# Mutating a minibinder against a bacterial STAS/SEC14 domain-containing protein

The target is a bacterial STAS/SEC14 domain-containing protein.

Target sequence: MMKEELVRIDKSKNRIYLYLEGFMDVDRARKLHDAYKEAISQCTPGFTVVTFAEDYKPGTPEVQELLRKMAKMAEHAGCRKVARVVGKTPLGGMQINRIVKSQATYPSRHFATAEEADAYLDSGEDE

Starting binder sequence: SSRSSRSSRSRREEERERELKIIRRAMKEAKAYIRKFANNPEMRQLYKNLLKEVEEDKKEAER

The predicted pose of the binder on its target:
């Protein structure tokens, strides 16, 4: 059975952790979208997100549409900032970044490690 | 003539160089996938489109 570890919440930080991998078909993208919606409902406005995209490969148009919906959803729910962890194959993360910038106004930045991503989200004075 | 303004430009230049390094890696990645998907027109076109987008990012970063 497929694990439901696509999304994790740290309520003490009001923070969501999104886990992406490889080539994502539309079925997995739909599950990710629904899990993110549920996680957002458990957070409060001003929440932050870490997106793990170290081995995410660029998605098809259908997957991109679901990612656009996720960005709009986070914007409407009051997302403050997003940190994206990218690896040596940055093309997928760049696709996500372009999508987010087209749909939302919250800042998003790329980091090599989870530790750097958490530090960026922890230190936001002006967001 | 002060050197302090050179320090500010140096930090901006370091940030630009880091961005360009990521862009160059993304271009290499896209070109590799275009070759990998030689027999899959849909995927090949996806990566060709992404390569064009990254090339525009490169031009923007170089301005």
């Amino acid at each position: 059975m497929m694990k439901e570890e696509l999304v994790r919440i740290d309520k003490s930080k009001n923070r969501i952790y999104l886990y992406l991998e490889g080539f994502m078909d539309v079925d997995r993208a739909r599950k990710l979208h629904d899990a993110y919606k549920e996680a957002i409902s458990q957070c409060t406005p001003g929440f932050t997100v870490v997106t793990f995209a170290e081995d995410y490969k660029p998605g098809t148009p259908e997957v991109q549409e679901l990612l656009r919906k996720m960005a709009k959803m986070a914007e409407h729910a009051g997302c403050r900032k997003v940190a994206r962890v990218v690896g040596k194959t940055p093309l997928g993360g760049m696709q996500i970044n372009r999508i987010v910038k087209s749909q939302a106004t919250y800042p998003s930045r790329h980091f090599a490690t989870a530790e750097e991503a958490d530090a960026y989200l922890d230190s936001g004075e002006d967001e | 003539s002060s050197r302090s303004s050179r320090s500010s430009r140096s930090r901006r230049e370091e940030e630009r160089e880091r961005e360009l390094k990521i862009i160059r890696r993304a271009m290499k990645e896209a070109k590799a996938y275009i070759r990998k998907f030689a027999n899959n027109p849909e995927m090949r076109q996806l990566y060709k489109n992404l390569l064009k987008e990254v090339e525009e990012d490169k031009k923007e970063a170089e301005r």

All structures and binding outcomes here are computed predictions, not measurements.

## Contacts around the target's Pro90 and Arg98

Should the binder carry A26E, its affinity for the target is predicted to fall. Ala26, in the binder's first helix, rests against the target's Leu91 and Met94. Glutamate keeps these neighbors and reaches the target's Pro90, but the binder's Ile22 loses Pro90 and its Val54 loses Met94. A carboxylate is costly to bury among nonpolar groups, and the longer side chain probably crowds the site. The starting design remains the incumbent, the best so far, on which the next variant is built.

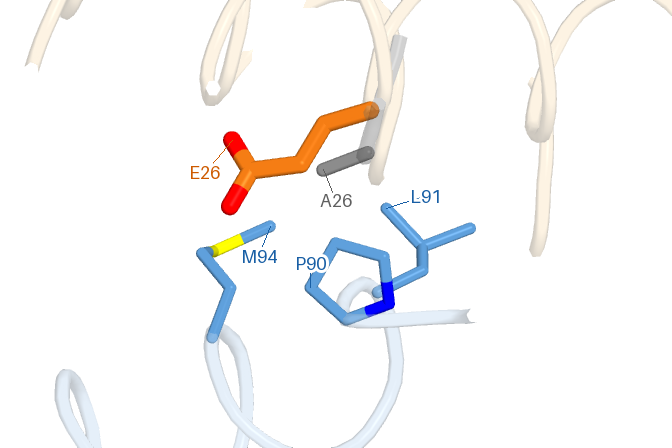
A26E beside the target's Pro90, Leu91 and Met94, with the old side chain in gray, the new one in orange and target residues in blue. Only one of the repeated predictions is pictured each time, with dashes for its possible hydrogen bonds; the text follows the consensus of the predictions, so the two can differ.

If the binder is given R25Q and E29T, it is expected to bind far worse. In the incumbent, Arg25 lies against the target's Lys88 and Pro90, while Glu29 contacts the target's Thr89 and Leu91 and hydrogen-bonds to the Leu91 backbone. The variant cannot be placed reliably on the target, so its contacts are unknown. Threonine may be too short to make that bond, but the two mutations cannot be judged separately. Both are dropped.

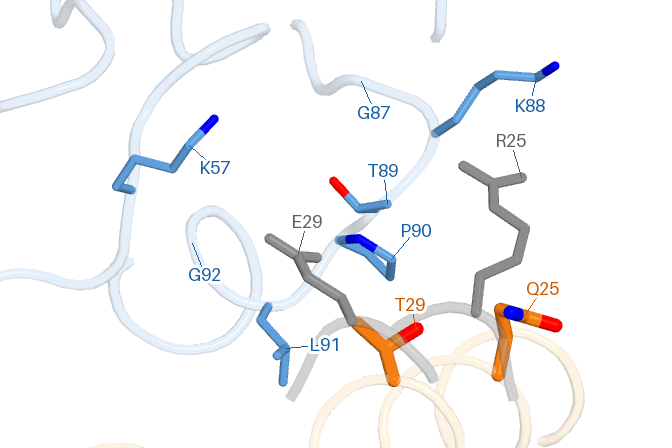
R25Q and E29T near the target's stretch from Gly87 to Gly92, with its Lys57 also drawn.

The predicted outcome of E53D is a complex of about the same stability. Glu53, in the binder's second helix, lies along the target's Arg98, forming a salt bridge and a backbone hydrogen bond with it. The shorter aspartate keeps the contact and the salt bridge but loses the hydrogen bond, which seems to matter little. The incumbent stays.

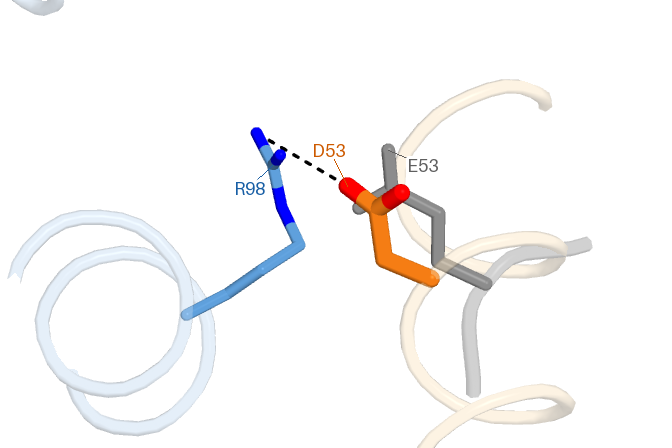
E53D next to the target's Arg98.

## Helix 1, from position 18 to position 26

Should the binder carry R18F, its computed affinity will rise. Arg18 has no lasting contact with the target, whereas phenylalanine settles against the target's Val86, His110, Phe111 and Ala112, on and beside its strands. Nearby, the binder's Glu15 gains a salt bridge to the target's Arg109, and its Glu19 a hydrogen bond to the target's His110. The ring probably buries nonpolar surface and anchors this part of the helix, outweighing some lost contact with the target's Met94 and Phe23. This variant becomes the incumbent.

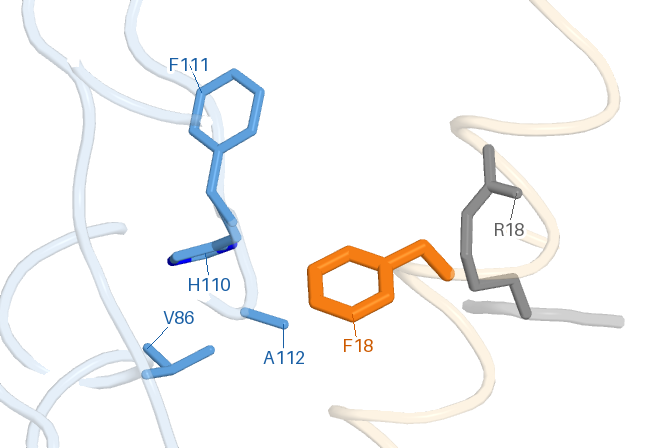
R18F with the target's Val86, His110, Phe111 and Ala112.

Given I22M, the binder is predicted to bind worse. Ile22 now sits among the target's Val86, Pro90, Met94 and His110. Methionine loses Pro90, and the binder's Glu19 loses its bond to His110, though a salt bridge appears between the binder's Arg11 and the target's Glu125. Both side chains are hydrophobic, so shape is the likely difference: branched isoleucine may fill the space better than a slender, flexible chain. Ile22 is kept.

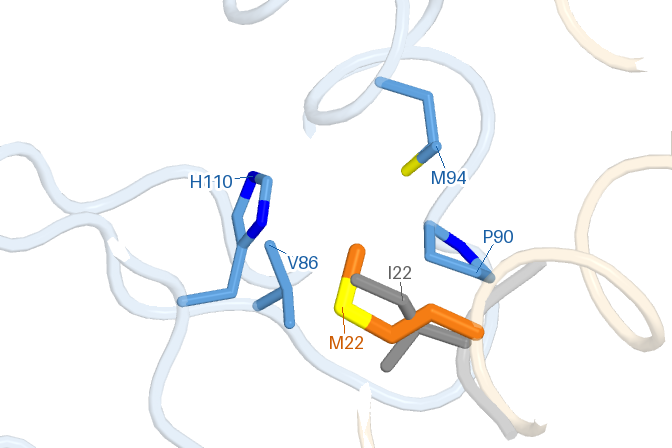
I22M among the target's Val86, Pro90, Met94 and His110.

R25A is predicted to leave the stability of the complex about where it was. The binder's Arg25 touches the target's Pro90, and so does alanine. This suggests that the contact needs only the base of the side chain, with the charged tip adding little. The incumbent is unchanged.

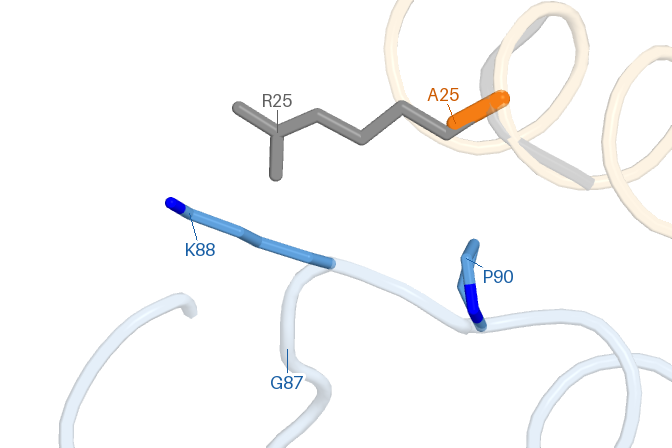
R25A near the target's Gly87, Lys88 and Pro90.

Should the binder carry A26Y, its affinity is expected to drop sharply. Ala26 fits against the target's Pro90 and Leu91 in the incumbent, and with tyrosine there no dependable bound arrangement emerges. Together with A26E, this suggests that the helix lies too close to the target here to admit a large side chain, whether charged or aromatic. Alanine stays.

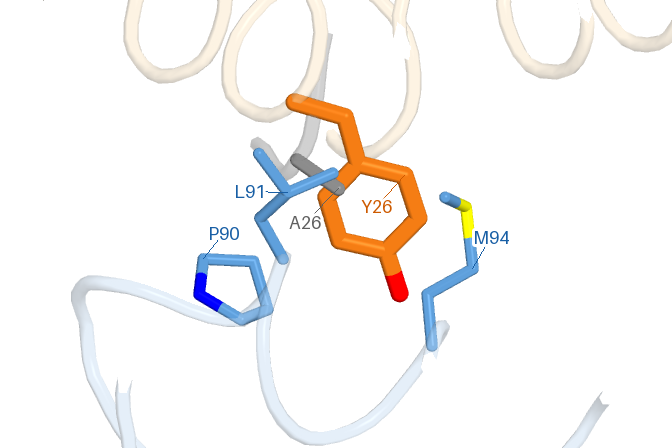
A26Y beside the target's Pro90, Leu91 and Met94.

If the binder is given F18Y, weaker binding is predicted. Tyrosine adds only a hydroxyl, yet it merely grazes the target's Ala112 and gives up phenylalanine's contacts with Val86, His110 and Phe111. The binder's Glu15 and Glu19 also lose their partners, while its Tyr33 and Phe37 touch the target's Phe23, as in the starting design. The site may have no room or hydrogen-bond partner for the hydroxyl. Phe18 is retained.

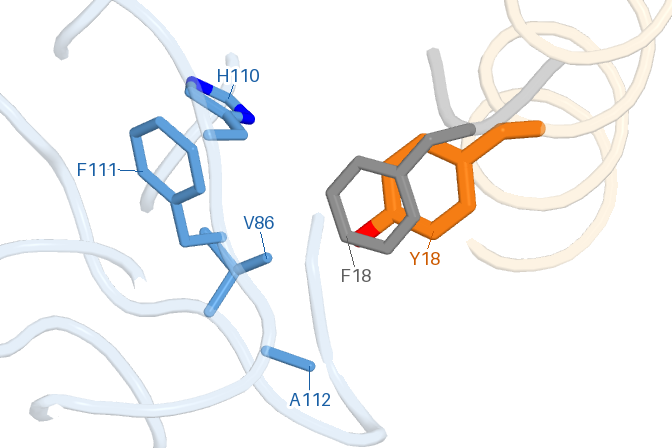
F18Y with the target's Val86, His110, Phe111 and Ala112.

## The target's Arg98 and the surface of its strands

The modelled outcome of E53K is little change in the complex's stability. Lysine still lies against the target's Arg98 but loses the salt bridge and backbone hydrogen bond, and the binder's Val54 takes over from its Ile22 in touching the target's Met94. When even a charge reversal is tolerated, the original ion pair probably contributes little, as is common for those exposed to water. The incumbent keeps Glu53.

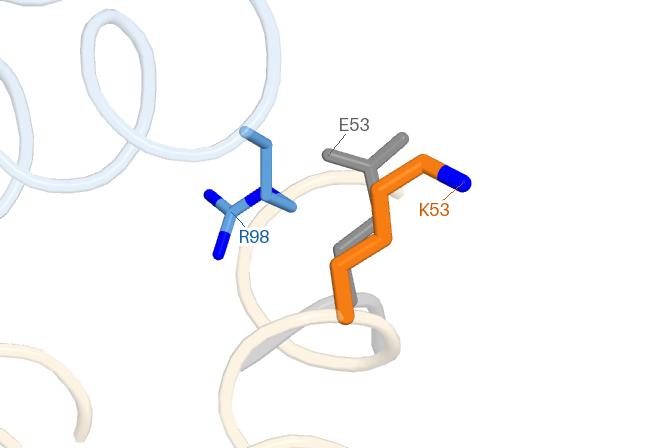
E53K next to the target's Arg98.

Should the binder carry F18L, its predicted affinity will decline. Leucine is hydrophobic, but it holds none of phenylalanine's contacts with the target's Val86 and His110 to Ala112. The binder's Ile22 also slips off Val86 and its Glu19 loses the bond to His110. Nonpolar character alone seems insufficient, and the reach and flat face of the ring probably matter. The mutation is discarded.

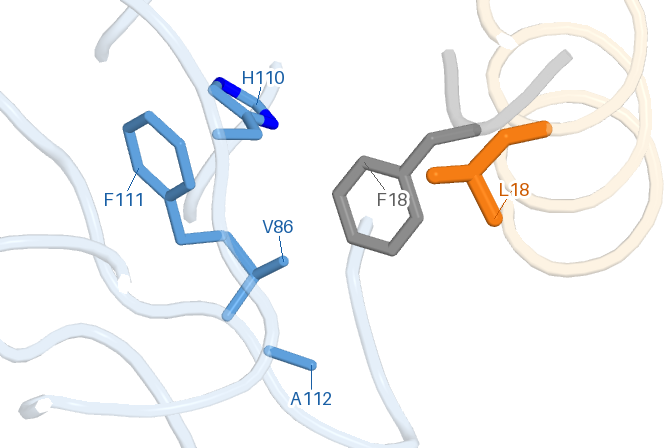
F18L with the target's Val86, His110, Phe111 and Ala112.

If the binder is given E15K and A30L, it is expected to bind much more weakly. Glu15 pairs with the target's Arg109, whereas lysine, which shares arginine's charge, finds no stable contact. Leu30 touches the target's Leu91 just as Ala30 does. The binder's Phe18 also loses the target's Phe111 and Ala112, and its Glu19 loses the bond to His110. Repulsion at position 15 or crowding at position 30 could each shift the helix, and neither mutation is kept.

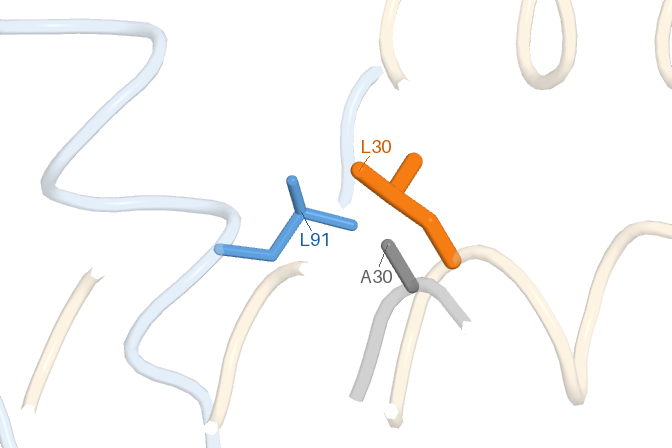
A30L against the target's Leu91.

E15D with E29N is predicted to destabilize the complex greatly. The binder's Asp15 keeps the salt bridge to the target's Arg109 but no longer packs against it. Asn29 reproduces glutamate's contacts with the target's Thr89 and Leu91, backbone hydrogen bond included, while the binder's Glu19 loses its bond to His110. These modest changes do not explain so large a drop. Both new residues favor helices less than glutamate does, which may contribute. The incumbent stands.

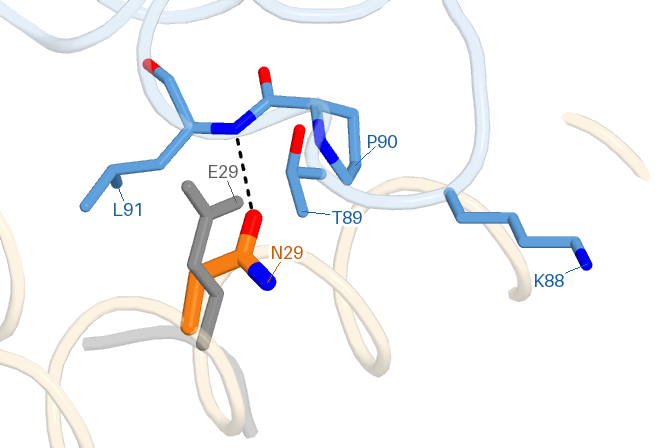
E29N beside the target's Lys88, Thr89, Pro90 and Leu91.

Should the binder carry E15Y, its affinity is expected to increase. Tyrosine gives up the salt bridge to the target's Arg109 but still lies against that residue, and extends to the target's Phe111 and Tyr120. The binder's Arg11 also pairs with the target's Glu125. Aromatic rings pack well on arginine and on other rings, and this broader contact seems to be worth more than the ion pair. The variant, carrying Tyr15 and Phe18, is the new incumbent.

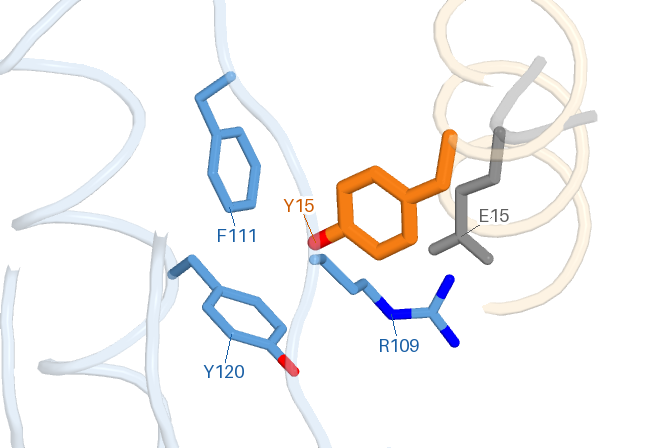
E15Y with the target's Arg109, Phe111 and Tyr120.

If the binder is given F18Q and E53M, it is predicted to bind less well. Gln18 only skims the target's His110, Phe111, Ala112 and Glu116, where phenylalanine sits firmly. Met53 keeps glutamate's contact and backbone hydrogen bond with the target's Arg98 and adds Met94 and Gln95. Earlier variants make the missing ring the likelier cause, although this pair does not isolate it. Neither mutation is carried forward.

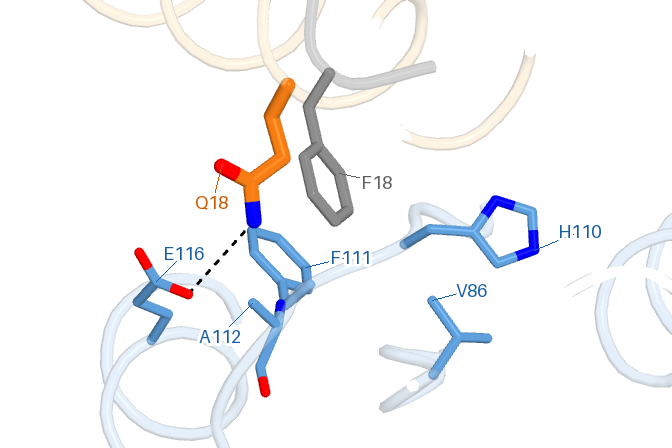
F18Q near the target's Val86, His110, Phe111, Ala112 and Glu116.

The computed outcome of F18S with Y33H is a less stable complex. Small, polar serine loses the contacts that the binder's Phe18 makes with the target's Val86 and His110 to Ala112. The binder's Tyr33 only brushes the target's Lys57, and histidine makes no regular contact. Position 18 has more to lose and probably accounts for the decline, though Y33H is not tested alone. The incumbent remains.

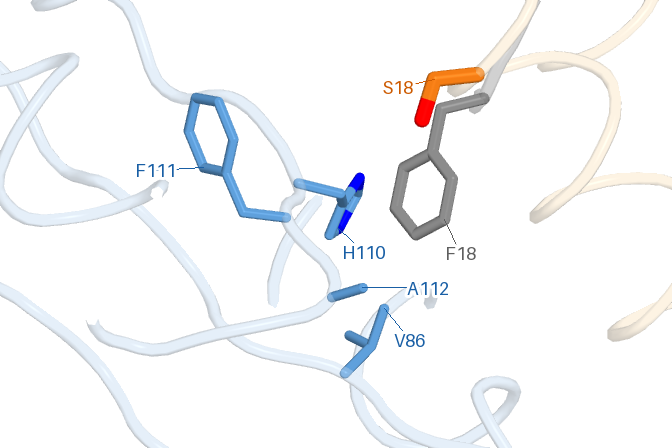
F18S with the target's Val86, His110, Phe111 and Ala112.

## Helix 2 and the far end of helix 1

Should the binder carry R35K and K59A, its predicted affinity will hold roughly steady. Neither position, one in each binder helix, has a persistent contact with the target before or after mutation. Side chains away from the interface can often change with little effect on binding, provided the fold holds. The pair is not adopted.

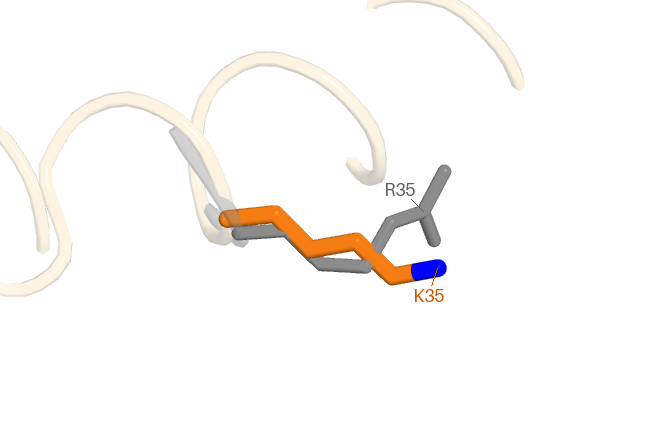
R35K, with no target residue near enough to be drawn.

If the binder is given E53L, it is expected to bind about as well as before. Leucine loses glutamate's backbone hydrogen bond to the target's Arg98 but still rests against that residue. Acidic, basic and nonpolar side chains have all kept this contact with similar outcomes, so their chemistry appears to matter little here. Glu53 stays.

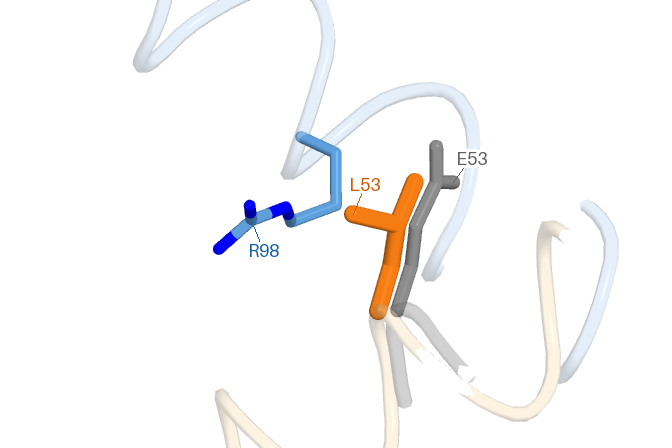
E53L next to the target's Arg98.

F37Y with D57E is predicted to stabilize the complex. The binder's position 37 makes no sustained target contact with either ring. Its Asp57 touches the target's Met94 and forms a salt bridge with Arg98. Glu57, one carbon longer, leaves Met94 but packs against Arg98, forms salt bridges with both Arg98 and Lys101, and hydrogen-bonds to the target's Asn97. The binder's Glu60 also pairs with Arg98 and Lys101, and its Val54 touches Met94. Better reach into this positively charged patch is a plausible explanation, although no variant separates D57E from F37Y. Both mutations are kept.

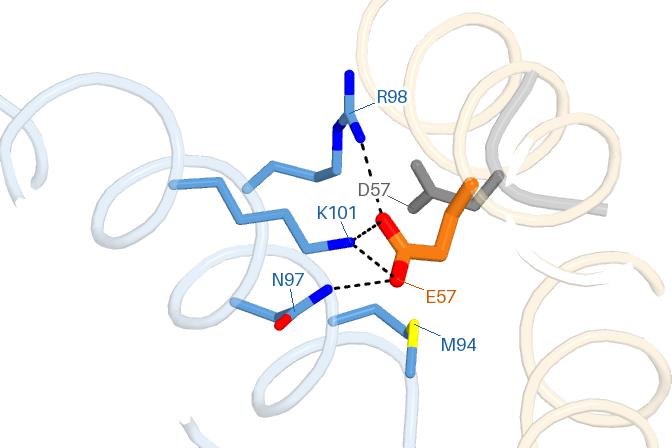
D57E with the target's Met94, Asn97, Arg98 and Lys101.

## The complex as a whole

This last variant is the best design overall. It carries E15Y, R18F, F37Y and D57E, its interface is modelled with confidence, and it is predicted to bind far better than the starting design.

Final binder sequence: SSRSSRSSRSRREEYREFELKIIRRAMKEAKAYIRKYANNPEMRQLYKNLLKEVEEEKKEAER

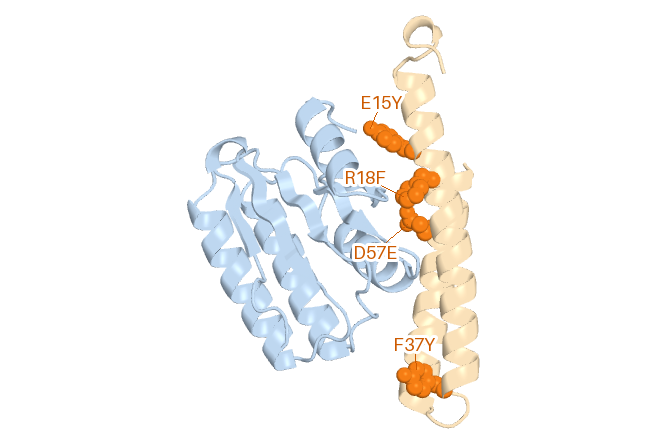
The whole final complex, with the target in pale blue, the binder in pale orange and the side chains that differ from the start as orange spheres.

## What the target wants from a binder

Against the target's strands, the predictions favor aromatic side chains: tyrosine at binder position 15, lying on Arg109, Phe111 and Tyr120, and phenylalanine at position 18, on Val86 and His110 to Ala112. Every variant that replaces Phe18 fares worse, even with tyrosine or leucine. The hydrogen bond from the binder's Glu19 to the target's His110 disappears in several variants predicted to be weaker and looks worth preserving.

Around the target's Pro90, Leu91 and Met94, the predictions favor a close nonpolar fit, with isoleucine over methionine at binder position 22 and alanine over larger residues at 26. The binder's Glu29 and Ala30 are best left alone, although the evidence comes only from paired mutations. Its Tyr47, Leu50 and Val54, never mutated here, complete this central contact.

At the target's Asn97, Arg98 and Lys101, the predictions favor an acidic side chain with reach, namely the binder's Glu57 supported by Glu60, with the caveat that Glu57 is seen only alongside Tyr37. Binder position 53 accepts varied chemistry, and R25A, R35K and K59A are tolerated, so these positions offer some freedom. The main things to avoid are bulk at position 26, the loss of the phenyl ring at 18, and the assumption that every salt bridge must be saved.